# Mutations in a nanobody against a Rickettsia AsnC/Lrp ligand binding domain-containing protein

The starting design is a nanobody (VHH) of 124 residues that rests its CDR2 and CDR3 loops against a helical surface of the target, a Rickettsia protein annotated as a transcription regulator AsnC/Lrp ligand binding domain-containing protein. All structures and binding outcomes described here are computed predictions, not measurements.

Target sequence, possibly one domain of the protein: MKKKENEQIYKTAFQGLSYIVIRFKKIDFDIILPFIKKFINLDKSCVHIYTDSFLVNIAIMIPELREKVIPFLKKTKSPYLKEIQALNH

Starting nanobody: QVQLVESGGGLVQPGGSLRLSCAASGFTDDTENTAWFRQAPGKEREGVSWLFNGFGVTTYVDSVKDRFTISRHNANNTVYLQMNMLKPEDTAIYYCAATDNDGMRFFKSGYDYWGQGTQVTVSS

Co-folded model of the target and the binder:
Amino acid sequence: MKKKENEQIYKTAFQGLSYIVIRFKKIDFDIILPFIKKFINLDKSCVHIYTDSFLVNIAIMIPELREKVIPFLKKTKSPYLKEIQALNH
Amino acid sequence: QVQLVESGGGLVQPGGSLRLSCAASGFTDDTENTAWFRQAPGKEREGVSWLFNGFGVTTYVDSVKDRFTISRHNANNTVYLQMNMLKPEDTAIYYCAATDNDGMRFFKSGYDYWGQGTQVTVSS
């Protein structure tokens, strides 16, 4: 019960952050960076999926952060890494 | 089984309007994400507009922002793309795409279901 609630909280938090990125096309990367590093290192596949989706949305919506995000997309083994890298052209 | 059927394409003059429809059937719930993509002659298929139903979020590429509006009509399970102030560069085959996967997906590789497309031609 508490384990499933925690996964839902992580899902909701990252999807909400993705909404903010899509709507406002801005985010303070220095503020979110510790959270990205924490969640990338958790041994939970659902957390990796939501973290990857959020990073992909940053890379799409905020071009000036794209190069900062790419190393994390490599760590998550993002299925969208090639498509993100193609956006630099 | 999931089916997407586009309609509403045609020939219009520059400055004209069209409304595209994407009728969806076979989904098990109404939380799916829907997008419009287009493919101009000699170009790759590119995203145009996205509707992320779970959050009620819509977004657009900059070239169509303020001219195109994506909307969903739940009573008939249809997604619309209202296209106003059409330009010759909007000429393309327009495809409806959908996915029931979580997340806000922008790339064509994130969409599982596709219509056959409807032609939009903007010419004087």

Numbering is sequential along each chain and follows no antibody scheme. In CDR2, F55, V57 and T59 lie against target Q15, Y19 and I22, respectively. In CDR3, M104 covers target S18, Y19 and I22; F106 meets target I22, N57, I60 and M61; and F107 meets target I60, Y80, E83 and I84. Binder D102 forms a salt bridge with target K11, while binder R105 and S109 hydrogen-bond to target Y80 and E83, respectively. Framework K65 sits near the like charge of target K25.

Each step mutates the current lead, initially the starting design, and is compared with it.

## Step 1: V to D at position 57

After V to D at position 57, the binder is predicted to bind more loosely. In CDR2, the valine rests against the ring of target Y19, whereas the aspartate variant cannot be placed reliably. A carboxylate is costly to strip of water and probably suits this nonpolar contact poorly. Valine stays.

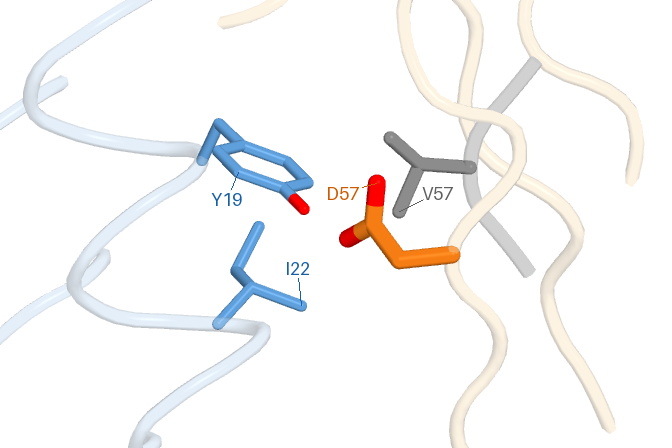
V to D at binder position 57 near target Y19 and I22, with the old side chain gray, the new one orange and target residues blue. Only one of the repeated predictions is pictured each time, with dashes for its possible hydrogen bonds; the text follows the consensus of the predictions, so the two can differ.

## Step 2: F to R at position 107

F to R at position 107 seems to hurt predicted binding. The CDR3 phenylalanine lies among target I60, Y80, E83 and I84, and with arginine the binding geometry becomes uncertain. Although E83 could pair with a positive charge, the isoleucines and tyrosine probably favor a nonpolar ring. The mutation is dropped.

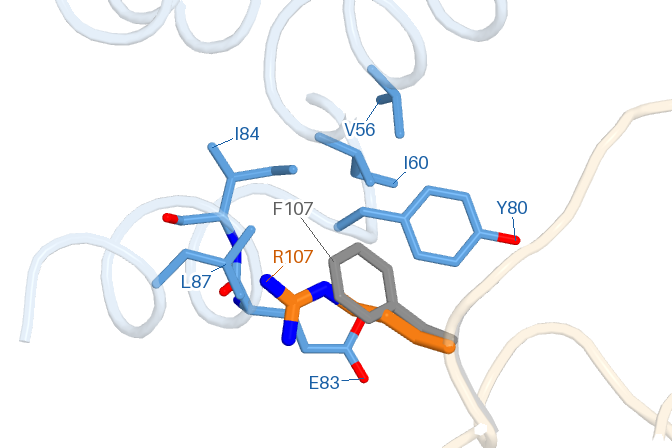
F to R at position 107, laid onto the earlier design's pose, with target I60, Y80, E83 and I84.

## Step 3: F to D at position 55

F to D at position 55 weakens predicted affinity for the target. The CDR2 phenylalanine covers target Q15, while the aspartate variant has no dependable placement. Glutamine is polar, but its methylenes and flat amide can lie against a ring, a surface that a short, charged side chain presumably cannot replace. The current lead is unchanged.

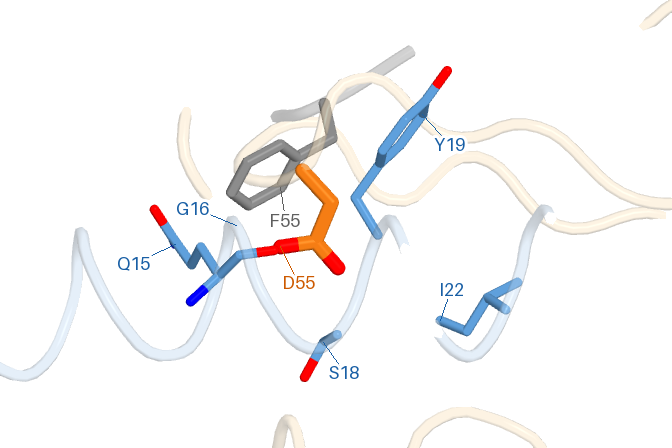
F to D at position 55, with target Q15, G16 and Y19.

## Step 4: T to S at position 59

For the variant with T to S at position 59, the predicted strength of binding persists at about the same level. Threonine in CDR2 contacts target I22; serine, a methyl group smaller, only grazes I22 and M61. That methyl apparently contributes little. With no clear gain, threonine is kept.

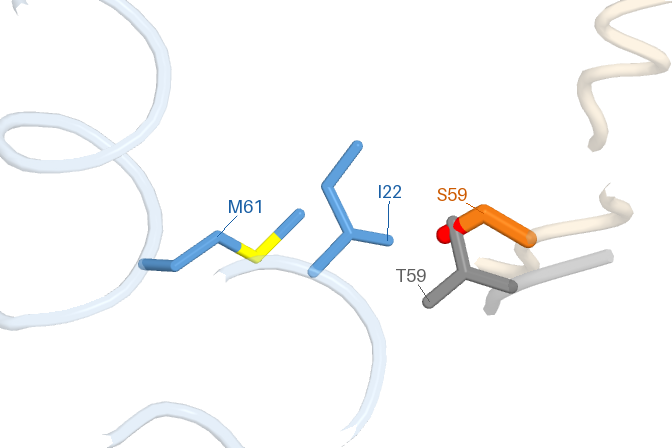
T to S at position 59, with target I22 and M61.

## Step 5: G to I at position 110

After G to I at position 110, the binder is expected to bind about as before. The CDR3 glycine only brushes target Y80. The isoleucine variant's placement is uncertain, so the result carries some doubt and does not show whether the added bulk reaches the tyrosine. The mutation is not adopted.

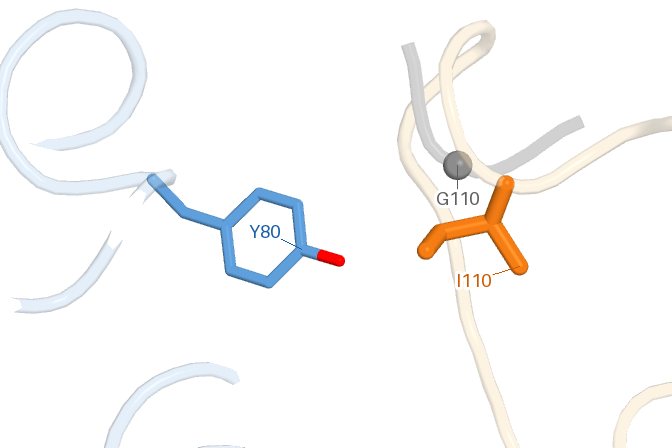
G to I at position 110, with target Y80.

## Step 6: G to D at position 110

G to D at position 110 seems to help predicted binding. Where glycine hardly reaches target Y80, aspartate lies against it and forms a hydrogen bond. A carboxylate is a good acceptor for a tyrosine hydroxyl, which may explain why it helps where isoleucine does not. In CDR2, F52 also gains contact with target I22, and V57 with target R23. This variant becomes the current lead.

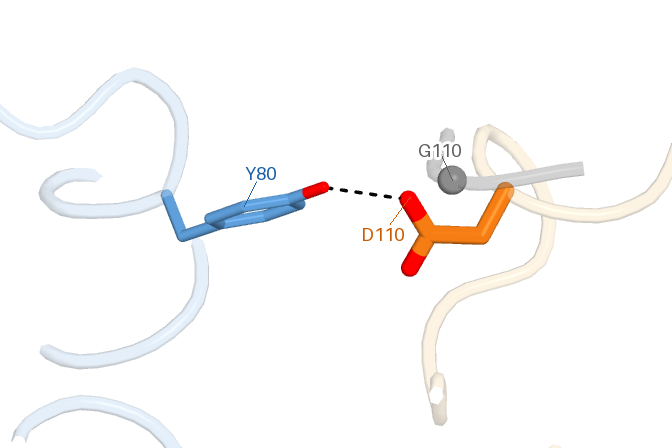
G to D at position 110, with target Y80.

## Step 7: F to R at position 107, with D110 present

F to R at position 107 now greatly weakens predicted affinity. Phenylalanine still sits among target I60, Y80, E83 and I84, and arginine again leaves the complex poorly defined. The new bond at position 110 apparently cannot offset a charge in this largely hydrophobic patch. F107 stays.

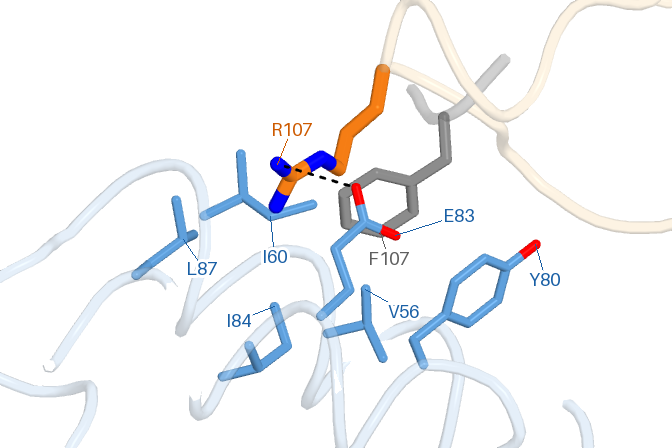
F to R at position 107, with target V56, I60, Y80, E83 and I84.

## Step 8: V to Q at position 57

For the variant with V to Q at position 57, the predicted strength of binding shrinks sharply. Valine now touches target Y19, I22 and R23, while the glutamine variant finds no reliable fit. Since glutamine is neutral, charge alone is unlikely to explain both losses here; the site seems to prefer a compact, nonpolar side chain. Valine is retained.

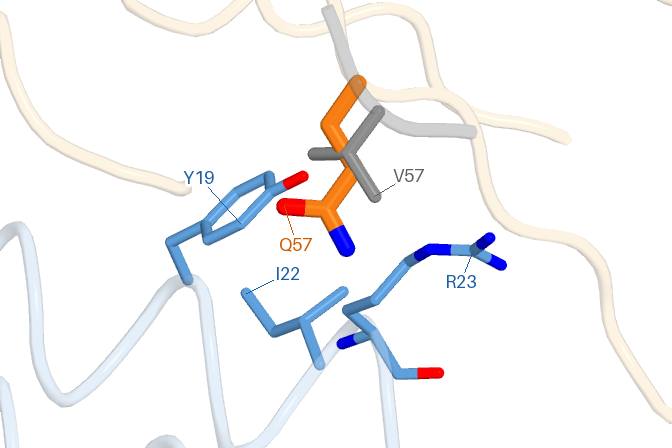
V to Q at position 57, with target Y19, I22 and R23.

## Step 9: F to G at position 107

After F to G at position 107, the binder is predicted to bind far more loosely. Glycine removes the ring that spans target I60, Y80, E83 and I84, and the binder's placement becomes doubtful. An unfilled patch and a more flexible loop are both plausible causes. The current lead stands.

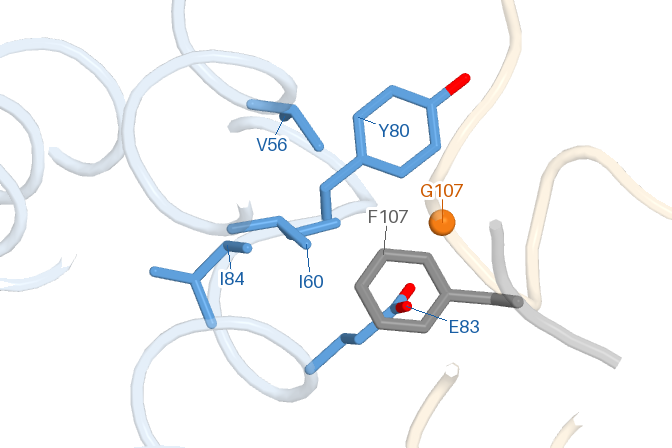
F to G at position 107, with target I60, Y80, E83 and I84.

## Step 10: F to L at position 107

F to L at position 107 seems to hurt predicted binding. Leucine keeps the contacts with target I60, Y80 and E83 but misses I84, and binder V57 loses target R23. Gains elsewhere, a contact from binder F106 to target N57 and a hydrogen bond from binder S109 to target E83, do not compensate. Hydrophobicity seems insufficient without the ring's reach and shape, and leucine is not kept.

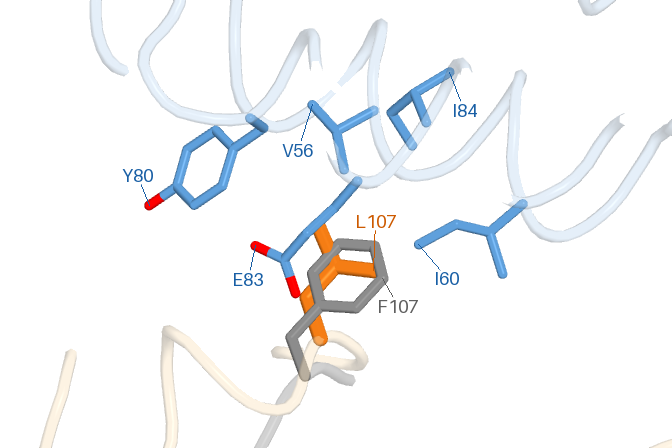
F to L at position 107, with target I60, Y80, E83 and I84.

## Step 11: F to W at position 55

F to W at position 55 improves predicted affinity for the target. Phenylalanine covers only target Q15, whereas tryptophan extends over Q15, G16 and Y19. Because G16 has no side chain, it plausibly leaves room for the broad indole to lie close to the helix. CDR3 gains too: D102 hydrogen-bonds to target Q15, the M104 backbone hydrogen-bonds to target N57, and F106 touches that same asparagine. The current lead now carries W55 and D110.

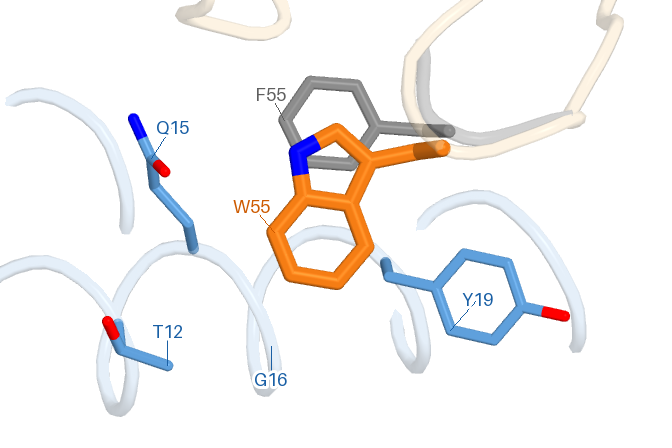
F to W at position 55, with target T12, Q15, G16 and Y19.

## Step 12: F to Y at position 107

For the variant with F to Y at position 107, the predicted strength of binding shrinks. Like leucine, tyrosine keeps target I60, Y80 and E83 but loses I84; binder F106 also loses target N57. The added hydroxyl may keep the ring from settling against the isoleucines. Phenylalanine stays.

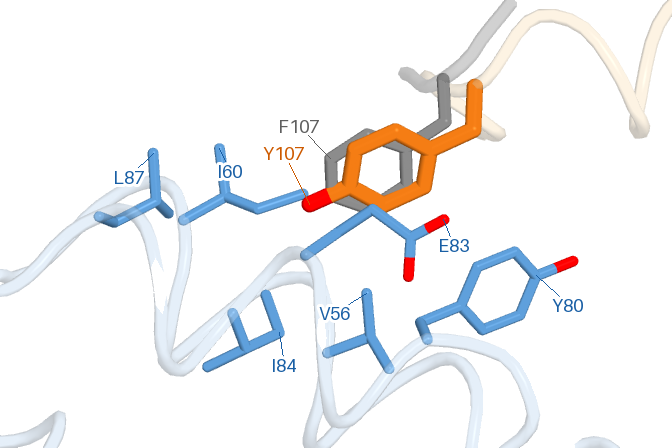
F to Y at position 107, with target I60, Y80, E83, I84 and L87.

## Step 13: W to L at position 55

After W to L at position 55, the binder is expected to bind much more loosely. Leucine retains target Y19 but gives up Q15 and G16. Binder V57 loses target R23, and both the M104 backbone bond and the F106 contact with target N57 disappear. A branched aliphatic group seems unable to stand in for a broad, flat ring, and W55 is kept.

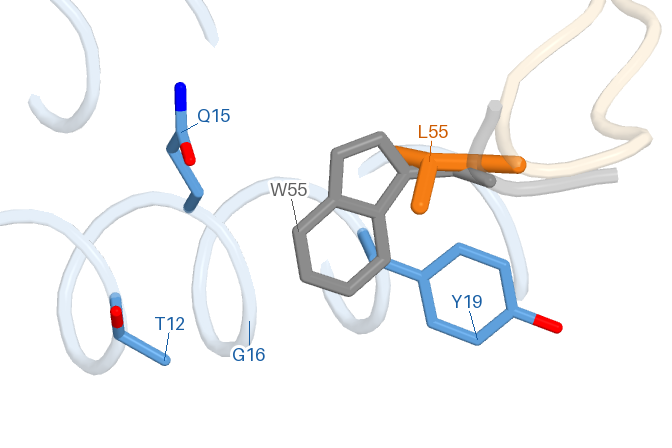
W to L at position 55, with target Q15, G16 and Y19.

## Step 14: R to K at position 105

R to K at position 105 seems to help predicted binding. In the current lead, this CDR3 arginine hydrogen-bonds to target S53 and Y80. Lysine keeps the positive charge and the S53 bond but drops the Y80 bond, and binder F106 loses target N57. These contacts do not explain the gain, though the slimmer side chain may be easier to accommodate. K105 joins W55 and D110 in the current lead.

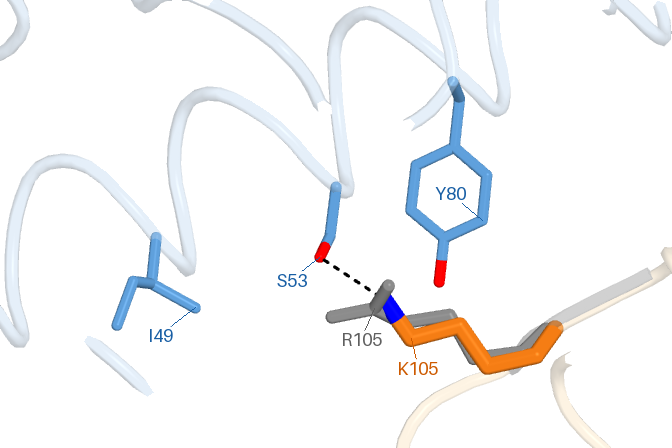
R to K at position 105, with target I49, S53 and Y80.

## Step 15: W to F at position 55

W to F at position 55 weakens predicted affinity. Tryptophan at this stage covers target Q15, G16 and Y19 and also hydrogen-bonds to Q15; phenylalanine merely lies against Q15. The hydrogen bonds from binder D102 to target Q15 and from the M104 backbone to target N57 also vanish. This reversal mirrors step 11, suggesting that the indole helps seat CDR3 as well as making its own contacts. Tryptophan remains.

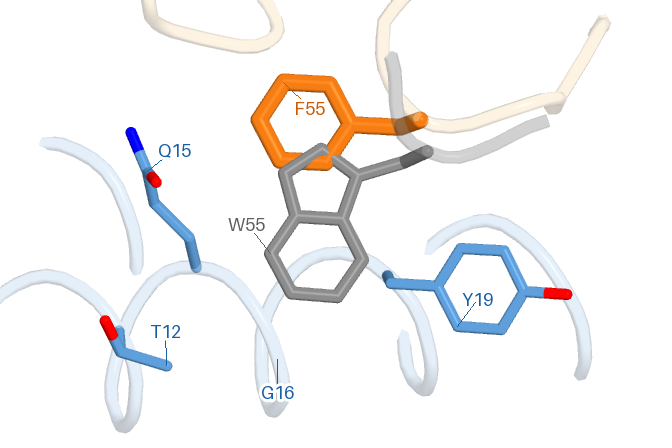
W to F at position 55, with target Q15, G16 and Y19.

## Step 16: M to L at position 104

For the variant with M to L at position 104, the predicted strength of binding shrinks. Both side chains contact target Q15, S18, Y19 and I22 from CDR3, and the backbone bond to target N57 survives. The visible loss is binder D102's hydrogen bond to target Q15. Flexible, unbranched methionine may fit this stretch with less disturbance to its neighbors, and it is retained.

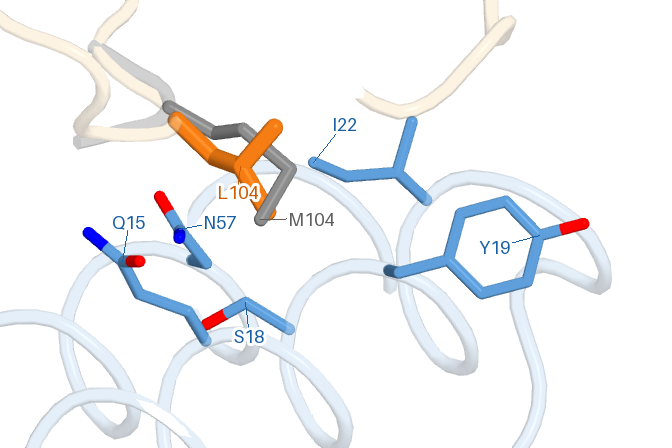
M to L at position 104, with target Q15, S18, Y19, I22 and N57.

## Step 17: F to Y at position 106

After F to Y at position 106, the binder is predicted to bind far more loosely. The CDR3 phenylalanine nestles among target I22, I60 and M61, while the tyrosine variant cannot be positioned with confidence. These nonpolar side chains probably offer the hydroxyl neither room nor a good bonding partner. The mutation is dropped.

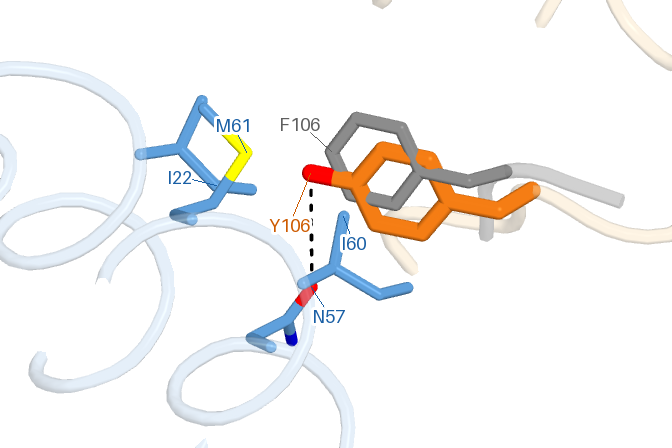
F to Y at position 106, with target I22, N57, I60 and M61.

## Step 18: T to E at position 59

T to E at position 59 seems to hurt predicted binding. Glutamate trades threonine's contact with target I22 for a salt bridge with target K25 and a contact with M61. Meanwhile binder F52 loses target I22, and binder V57 loses target I22 and R23. The ion pair apparently does not repay this wider loss of CDR2 packing, which fits the tolerance of the smaller serine. Threonine stays.

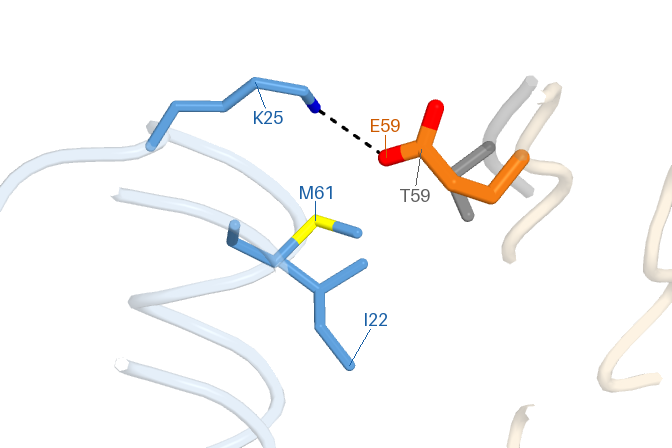
T to E at position 59, with target I22, K25 and M61.

## The final design and what the target favors

The best design overall combines G to D at position 110, F to W at position 55 and R to K at position 105. It is predicted to bind far better than the starting design, and its interface is modelled with confidence.

Final nanobody: QVQLVESGGGLVQPGGSLRLSCAASGFTDDTENTAWFRQAPGKEREGVSWLFNGWGVTTYVDSVKDRFTISRHNANNTVYLQMNMLKPEDTAIYYCAATDNDGMKFFKSDYDYWGQGTQVTVSS

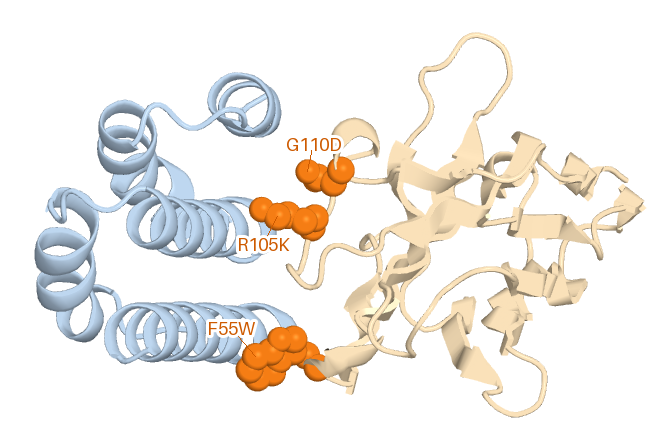
The whole final complex, with the target pale blue, the binder pale orange and side chains that differ from the start as orange spheres.

The predictions favor a hydrophobic center supplied by CDR3: F106 against target I22, I60 and M61, F107 against target I60, Y80, E83 and I84, and flexible M104 along target Q15 to I22. In CDR2, they favor the broad indole of W55 over target Q15, G16 and Y19, compact nonpolar V57 beside target Y19, I22 and R23, and a small threonine or serine at position 59.

Around that center, the preferred polar groups are D110 at target Y80 and lysine over arginine at position 105, near target S53. Binder D102 bonds to target K11 and Q15, although no mutation tests it.

The predictions argue against adding a hydroxyl to F106 or F107, putting a charged or smaller residue at 107 or 55, branching the side chain at 104, making 57 polar, or gaining a salt bridge to target K25 at the expense of packing around target I22.